# Fitting an antibody Fv to a Cro/CI family transcriptional regulator

A site that mixes hydrophobic side chains with acids and bases poses a chemical problem: the binder must cover the nonpolar surface without stripping water from charges it cannot pair. Our target, a Cro/CI family transcriptional regulator, presents such a mixture across its helices and loops. All structures and binding outcomes here come from computation, and none has been measured.

Target sequence: MEELRIYLNALSLEQQHIFAKACGTSLGYLRKAISKDQKLGAELCVCIELISDKAISRKHLRPYDWKNIWLELMPD

Starting antibody Fv: VH: QITLKESGPTLVKPTQTLTLTCTFSGFSLATSFGSESWIRQPPGKALEWLASIEFFDRKYYNPSLKSRLTVTKDTSKNQVVLTMTNMDPVDTATYYCARSLFRVFHYWGQGTLVTVSS VL: DIQMTQSPSSLSTSVGDRVTITCRASQDITNDLAWYQQKPGKAPKLLIYDASRLQSGVASRFSGSGSGTDFTFTISSLQPEDVATYFCQQDLKPPLTFGQGTKLEIK

In silico complex, binder last:
């Protein structure tokens, strides 16, 4: 979540809204989730990774359980 | 069909500034997510990533060259521009522009050889 | 910075042979690795991404495997048109870095 905060803070406010909309969510939701360190849904994590062009990884957003969700990312 | 074409000088003198332009066809920089990058290859040597610019205009530079590099995007012309200051003979290389998704380079220009000599 | 080391630096082998090229990352990059083919005088062409996924339109004789720090690129049966230099690239984080390349030739 820290990575997401840093990324959003580097954008203009208008760009922050555009980013959130492209991810299928709102800026308000993202800011609330960051503030509460809230677990984001798997689909939203993938969208954030896509729209940020991998600057924010789904592994960073779901550090404790990404291996159980995205088996294709496991080493074996 | 997506195509990329590098343009600019092929001969530059030491200390001069190099400006290279990449012109994109077959998609719009204004509406297409992804990143555009500059990568160089000295003759017979490895590829070296120089700079990238994202859809949201966030920029990344190779730290070893950061003080010499500027990358900009002009969506109205569908172009990305690299500026590299204080050119030296060791900067002689083929310069490529490329388009990436997830930092993997799916589309490359044909490259342009830039020679730096007196 | 993540250093990418390829082995061997050059390889000469026969048509029909199995070719193996390795790439080692200086730190764990999970599966964030791509392989490229570069023919003389041409730009690189993407062959494999995510360590093992074949790019659309690429021949099935090309494959990749590995994770973490150790990666392998394989040509199951070498064809004459496969004469090229092959590069790995880590795509985990900037600076994006390439292996030094493996020049593949036919005996």
């Amino acid at each position: 979540m820290e990575e997401l905060r840093i990324y959003l803070n580097a954008l203009s406010l208008e760009q922050q809204h555009i980013f959130a909309k492209a991810c299928g969510t709102s800026l308000g939701y993202l800011r609330k989730a960051i503030s509460k360190d809230q677990k984001l849904g798997a689909e939203l994590c993938v969208c954030i990774e896509l729209i940020s062009d991998k600057a924010i990884s789904r592994k960073h957003l779901r550090p404790y359980d990404w291996k159980n969700i995205w088996l294709e990312l496991m080493p074996d | 069909q997506i195509t990329l074409k590098e343009s600019g000088p092929t001969l530059v003198k030491p200390t001069q500034t190099l400006t290279l332009t990449c012109t994109f066809s077959g998609f719009s920089l204004a509406t297409s997510f992804g990143s555009e990058s500059w990568i160089r290859q000295p003759p017979g040597k490895a590829l070296e990533w120089l700079a990238s610019i994202e859809f949201f205009d966030r920029k990344y530079y190779n730290p070893s060259l950061k003080s010499r590099l500027t990358v900009t995007k002009d969506t109205s012309k569908n172009q990305v521009v690299l500026t590299m200051t204080n050119m030296d003979p060791v900067d002689t290389a083929t310069y490529y522009c490329a388009r990436s998704l997830f930092r993997v380079f799916h589309y490359w220009g044909q490259g342009t050889l830039v020679t730096v000599s007196s | 910075d993540i250093q990418m080391t390829q082995s061997p630096s050059s390889l000469s082998t026969s048509v029909g042979d199995r070719v193996t090229i390795t790439c080692r990352a200086s730190q764990d990059i999970t599966n964030d690795l791509a392989w490229y083919q570069q023919k003389p005088g041409k730009a690189p062409k993407l062959l494999i991404y995510d360590a093992s996924r074949l790019q659309s339109g690429v021949a099935s004789r090309f494959s990749g495997s590995g994770s973490g720090t150790d990666f392998t690129f394989t040509i199951s049966s070498l064809q004459p048109e496969d004469v090229a230099t092959y590069f790995c690239q880590q795509d985990l984080k900037p600076p994006l870095t390439f292996g030094q390349g493996t020049k593949l030739e036919i005996k």

Numbering runs sequentially along each chain rather than following an antibody scheme. Binder residues are labelled heavy or light, and all others belong to the target. Each variant is built on the best design so far and compared with it, and its edits are kept only where stated.

## Heavy F102->K

Lysine replaces a CDR-H3 phenylalanine that rests against target L50 and makes a backbone hydrogen bond to D53. Predicted binding is greatly improved, and this becomes the best design so far. The lysine retains both contacts, reaches K54 and forms a salt bridge with E49, while heavy R103 gains a hydrogen bond to the K54 backbone. The new charge pair probably outweighs repulsion from nearby target R58.

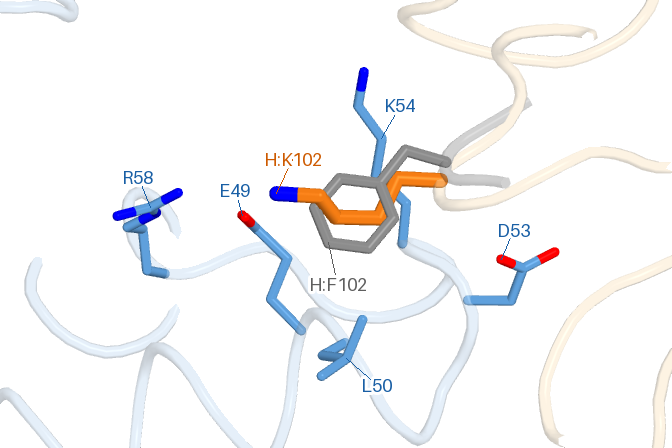
Heavy F102->K, with the old side chain gray, the new one orange, and target E49, L50, D53, K54 and R58 blue. Dashes in these pictures mark polar contacts in a single prediction; only those that persist from model to model count as bonds in the text.

## Heavy K102->T

The lysine now paired with target E49 becomes threonine. This variant is predicted to bind more weakly. Threonine still meets L50 and K54 and keeps the backbone bond to D53, which points to the missing salt bridge as the likely cost.

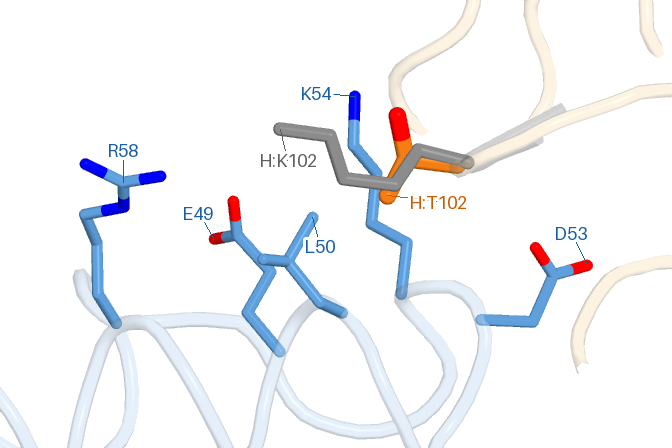
Heavy K102->T beside target E49, L50 and K54.

## Heavy S100->G / heavy K102->T

Threonine again replaces the partner of target E49, and glycine replaces a serine that grazes D53. The pair is inferior by the score. Glycine stays at the fringe, and threonine adds a backbone hydrogen bond to K54, apparently too little to offset the lost salt bridge.

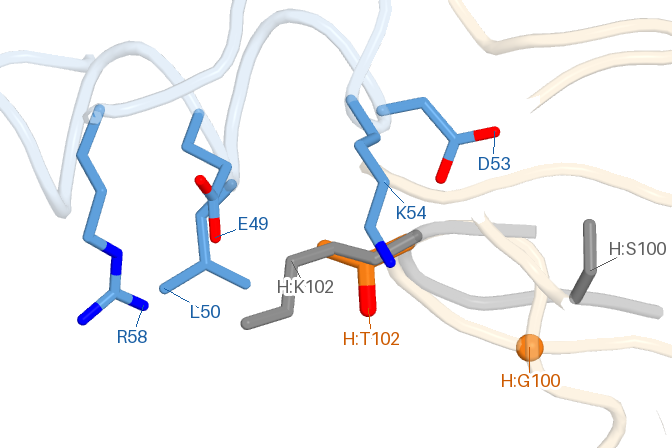
Heavy S100->G / heavy K102->T near target E49, D53 and K54.

## Light T30->D / light D91->N

Light T30, in CDR-L1, hydrogen-bonds to target K59. Light D91, in CDR-L3, holds K54 through a salt bridge and a backbone hydrogen bond. With both edited, predicted binding is essentially unchanged, and the edits are not kept. The new aspartate pairs with K59, while asparagine retains only the backbone bond to K54. Gaining one salt bridge may balance losing another.

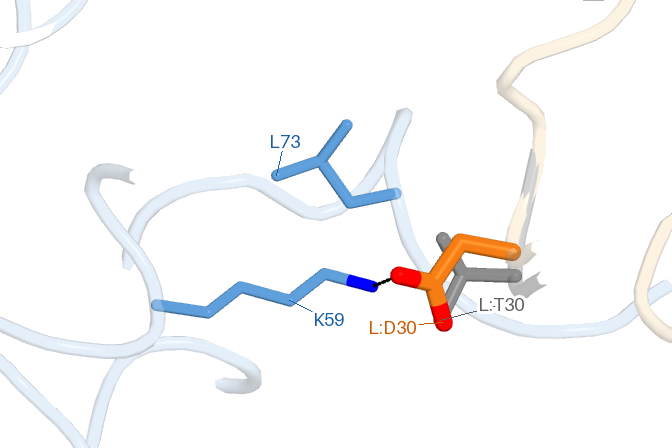
Light T30->D with target K59 and L73.

## Heavy G34->N / heavy S35->Y

Both CDR-H1 residues grow: the glycine skims target D53, and the serine hydrogen-bonds to it. The edits are predicted to be very harmful. The complex cannot be modelled reliably, so new contacts are unknown, although crowding near D53 is plausible.

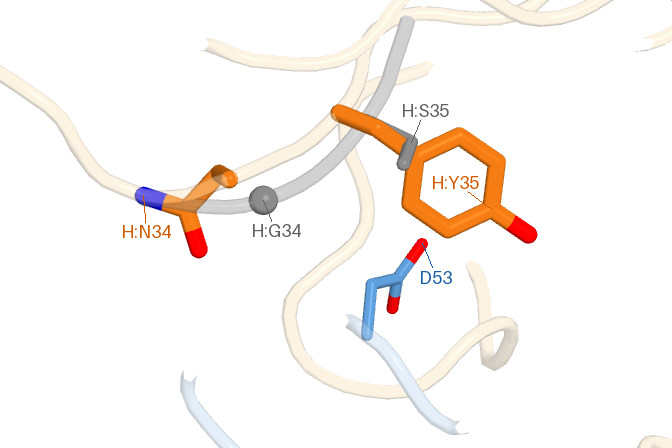
Heavy G34->N / heavy S35->Y with target D53.

## Heavy F33->V / light D91->N

Valine replaces a CDR-H1 ring lying against target A22 and I51, and asparagine replaces an aspartate paired with K54. Predicted binding is reduced. Valine reaches only I51, and asparagine keeps the backbone bond without the salt bridge. Either loss could be responsible.

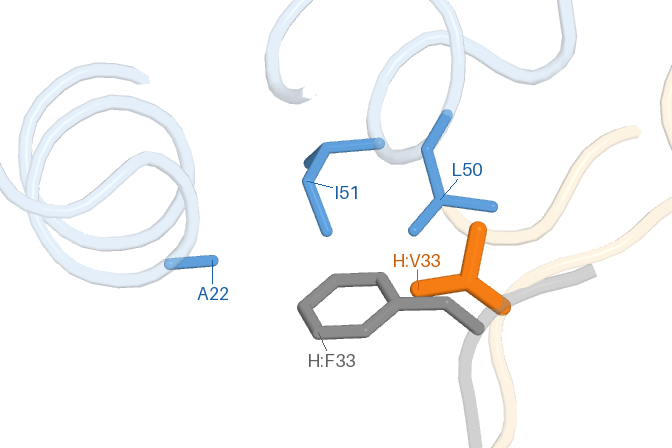
Heavy F33->V near target A22, L50 and I51.

## Heavy S35->P / light D91->N

The same edit opposite target K54 now accompanies proline in place of the serine bonded to D53. Together they are predicted to weaken binding sharply. Proline touches D53 but cannot donate a hydrogen bond, and light N91 lacks the salt bridge to K54. Heavy K102 also loses its bridge to E49, and heavy R103 shifts its hydrogen bond from the backbone of K54 to that of D53. The disturbance seems to spread through the polar network.

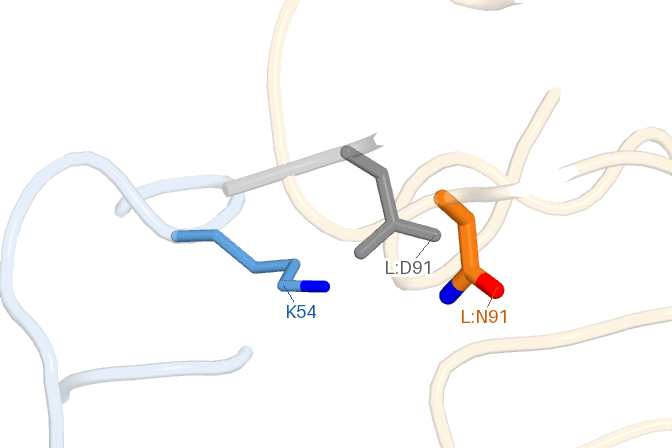
Light D91->N beside target K54.

## Heavy K102->E / light R53->F

One edit reverses the charge facing target E49, and the other replaces a CDR-L2 arginine with no persistent target contact. By the score, the variant is inferior. Light F53 makes no lasting contact either, while heavy E102 sits close to E49. Exchanging attraction for repulsion is the likelier cause, though the edits are not separated.

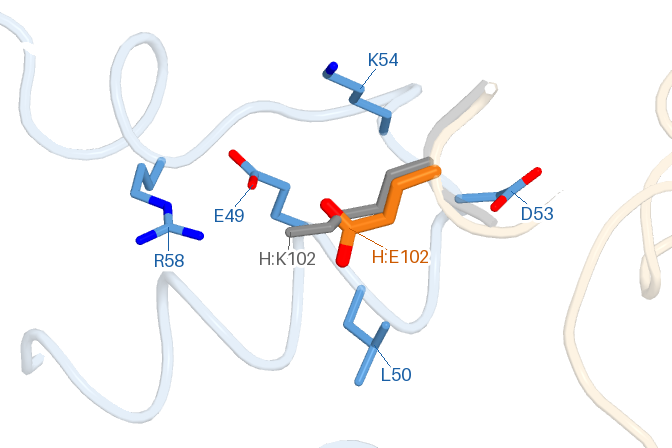
Heavy K102->E among target E49, L50 and R58.

## Heavy F33->E / light D91->T

Glutamate replaces the ring covering target A22 and I51, and threonine replaces an acidic partner of K54. This variant is predicted to bind far more weakly. No dependable arrangement of the complex emerges. Placing a charge against nonpolar surface and removing a charge pair could both be costly.

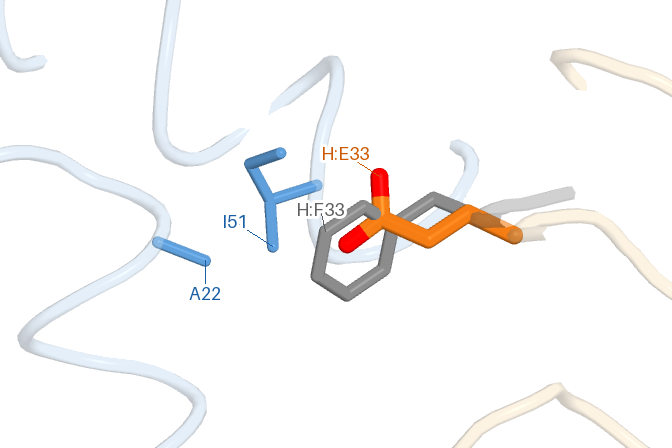
Heavy F33->E with target A22 and I51.

## Heavy F33->H / heavy K102->Y

Histidine takes the position beside target A22 and I51, and tyrosine that of the lysine bridging to E49. Predicted binding is greatly reduced. Histidine contacts only I51, and tyrosine meets L50 and K54 without a salt bridge. Heavy R58 gains contact with target A10, which seems poor compensation for these losses.

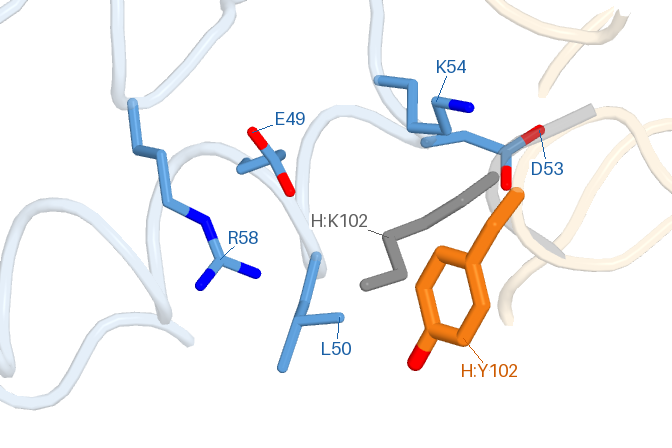
Heavy K102->Y near target E49, L50 and K54.

## Heavy E54->D / heavy K102->G

A CDR-H2 glutamate, currently near the like charge of target D53, is shortened, and the lysine touching E49, L50 and K54 loses its side chain. The combination is predicted to be harmful. Aspartate only brushes Y7 and S52, while glycine keeps just the backbone bond to D53. That bond alone probably cannot stand in for the lysine.

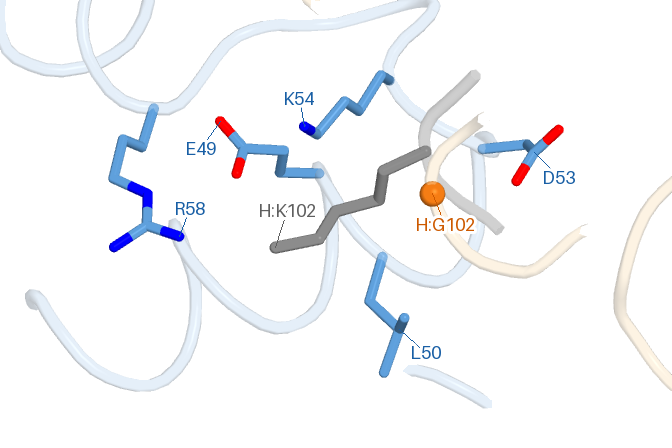
Heavy K102->G with target E49, L50, D53 and K54.

## Heavy G34->K / heavy L101->R

Long, positive side chains replace residues that have only glancing contact with target D53. The edits are predicted to weaken binding. Lysine finds no stable partner, and arginine lies against L50. Neither pairs with D53, so they may add bulk and charge with little return.

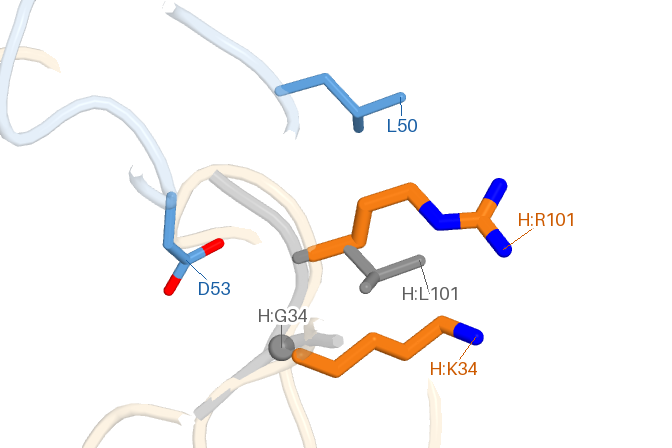
Heavy G34->K / heavy L101->R with target L50 and D53.

## Heavy K102->W / light L92->W

Tryptophans replace the lysine paired with target E49 and a CDR-L3 leucine at the edge of K54. The result is far inferior by the score. Heavy W102 touches L50 and K54, and light W92 reaches K59, but the E49 salt bridge is gone. Heavy F33 also leaves A22, and light D91 loses its backbone bond to K54, suggesting that the large rings disturb the surrounding fit.

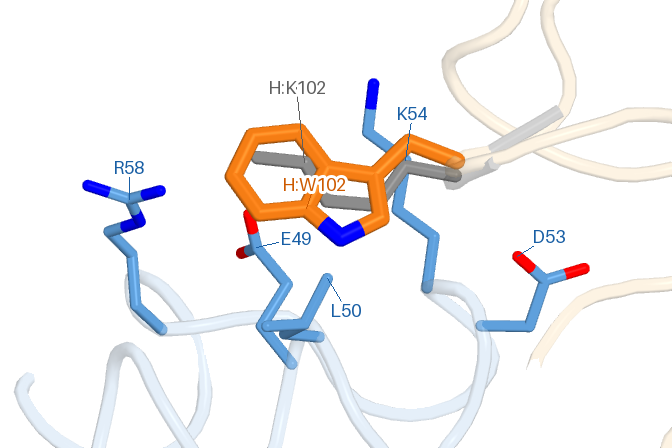
Heavy K102->W beside target E49, L50 and K54.

## Heavy K102->F / heavy R103->V

Hydrophobic residues replace the lysine bridging to target E49 and the arginine that lies along K54 and bonds to its backbone. Predicted binding is much reduced, and the binder's placement is too uncertain to read contacts. Phenylalanine was already much the poorer choice at heavy 102, so the valine's share is unknown.

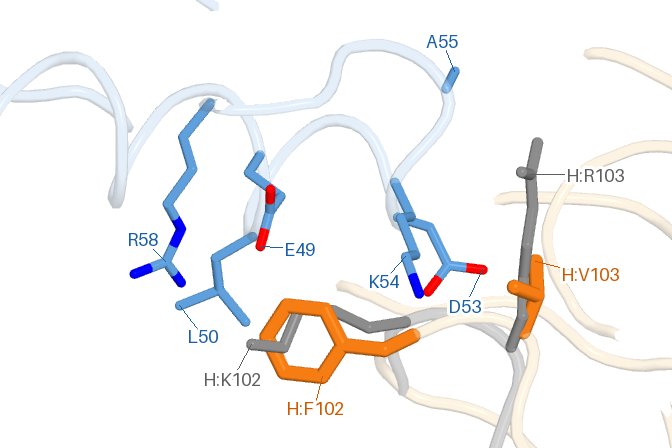
Heavy K102->F / heavy R103->V with target E49, D53 and K54.

## Heavy R58->I / heavy L101->G

Isoleucine replaces a CDR-H2 arginine resting on target Y7, and glycine replaces a leucine that scarcely reaches D53. The pair is predicted to be helpful, and both edits enter the best design so far. Isoleucine settles against A10 and L11, while glycine remains marginal. A better hydrophobic match is a reasonable explanation, but removing the leucine may also contribute.

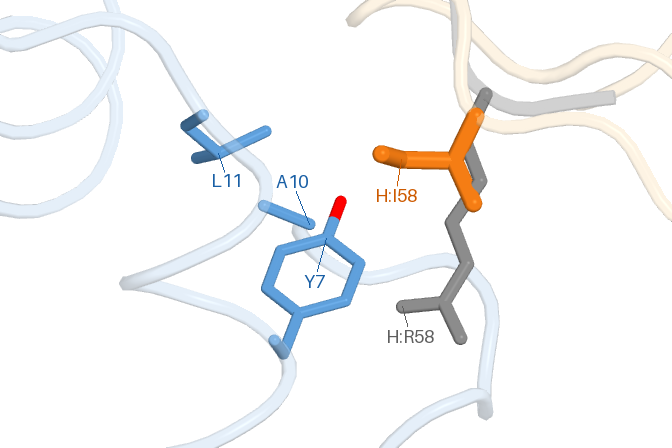
Heavy R58->I near target Y7, A10 and L11.

## Heavy F56->L

Leucine replaces a CDR-H2 phenylalanine nestled among target L11, Q15, I18, F19 and I51. This single edit is predicted to weaken binding greatly. Leucine retains L11, F19 and a backbone hydrogen bond to Q15, but no longer reaches I18 or I51. Hydrophobicity alone seems insufficient where a broad ring fills the space.

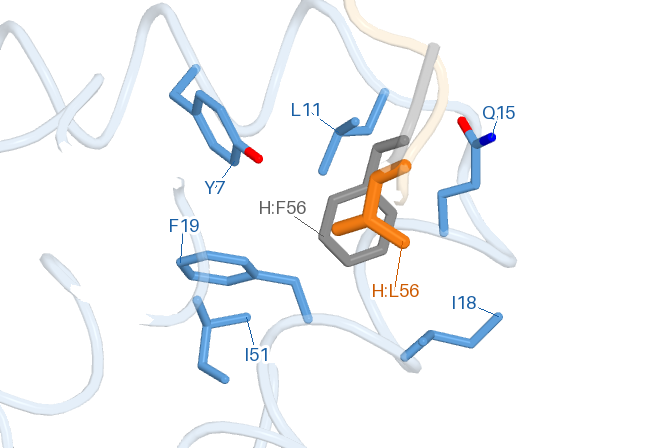
Heavy F56->L among target L11, Q15, I18, F19 and I51.

## Heavy S100->G / heavy G101->T

These edits move the glycine one place back in CDR-H3 and put threonine after it. Both old residues only skim target D53. The variant is predicted to bind more tightly and becomes the best design so far. Threonine now contacts L50, while heavy G100 stays peripheral. Arginine at heavy 101 also reached L50 in an inferior variant, so compact size or the neighbouring glycine's flexibility may matter as well.

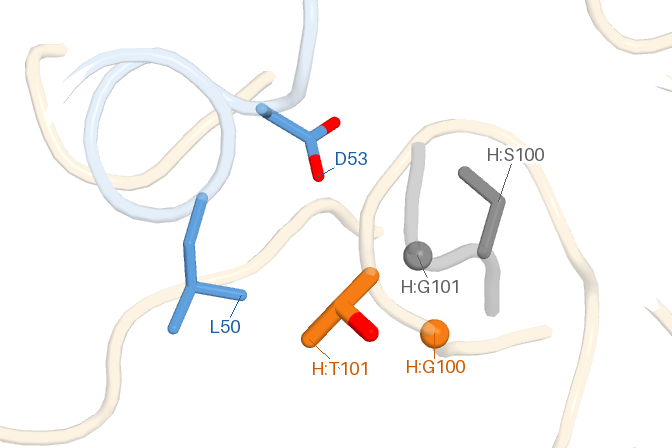
Heavy S100->G / heavy G101->T beside target L50 and D53.

## Heavy E54->R / light L92->V

Arginine replaces a glutamate that in this design hydrogen-bonds to target Y7, and valine replaces a leucine lightly touching K54 and K59. Predicted binding is sharply reduced. Arginine forms a salt bridge with D53 and bonds to its backbone, while valine has no sustained contact. However, the Y7 bond disappears, heavy F56 loses I51, and heavy I58 loses L11. The new charge pair may come at the expense of hydrophobic packing.

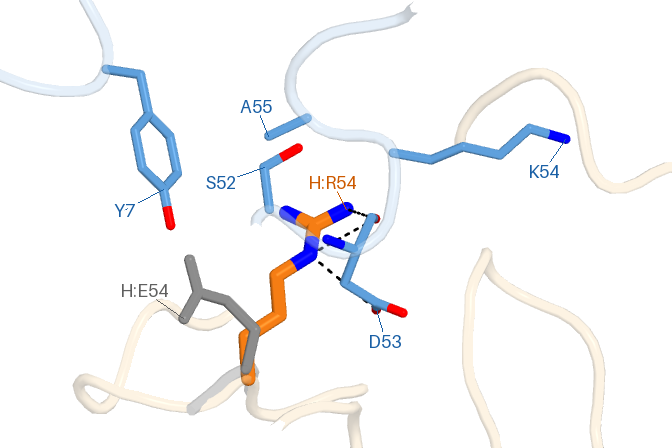
Heavy E54->R near target Y7, S52 and D53.

## Heavy R58->I / heavy S100->G / heavy L101->T / heavy F102->K

The best design overall differs from the start by these edits. It is far superior by the score, and its interface is modelled with confidence.

Final sequence: VH: QITLKESGPTLVKPTQTLTLTCTFSGFSLATSFGSESWIRQPPGKALEWLASIEFFDIKYYNPSLKSRLTVTKDTSKNQVVLTMTNMDPVDTATYYCARGTKRVFHYWGQGTLVTVSS VL: DIQMTQSPSSLSTSVGDRVTITCRASQDITNDLAWYQQKPGKAPKLLIYDASRLQSGVASRFSGSGSGTDFTFTISSLQPEDVATYFCQQDLKPPLTFGQGTKLEIK

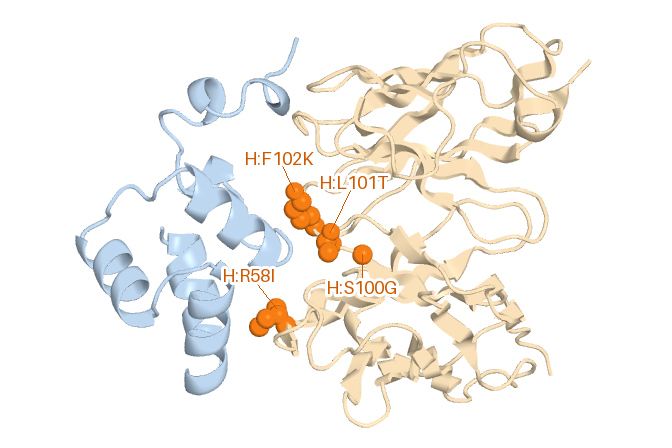
The whole final complex, with the target pale blue, the binder pale orange and the side chains that differ from the start as orange spheres.

## What this target wants from a binder

On the nonpolar surface, the predictions favor a full aromatic ring at heavy 56, spanning target L11, Q15, I18, F19 and I51. Paired edits also support phenylalanine at heavy 33, against A22 and I51, and isoleucine at heavy 58, which ends up against Y7 and L11.

On the polar surface, the clearest preference is lysine at heavy 102, which reaches past target L50 to E49. Glycine and threonine at heavy 100 and 101 are favored together. The modelled network also includes heavy S35 with D53, heavy E54 with Y7, heavy R103 with the K54 backbone, and the acids light D32 and light D91 with K54. Losing the charge at light 91 appears harmless only in the variant where light 30 gains one opposite K59.

The predictions argue against shrinking the aromatic anchors, removing the positive charge at heavy 102, and placing bulky residues or proline around heavy 34 and 35. Judge any new contact together with the contacts it displaces.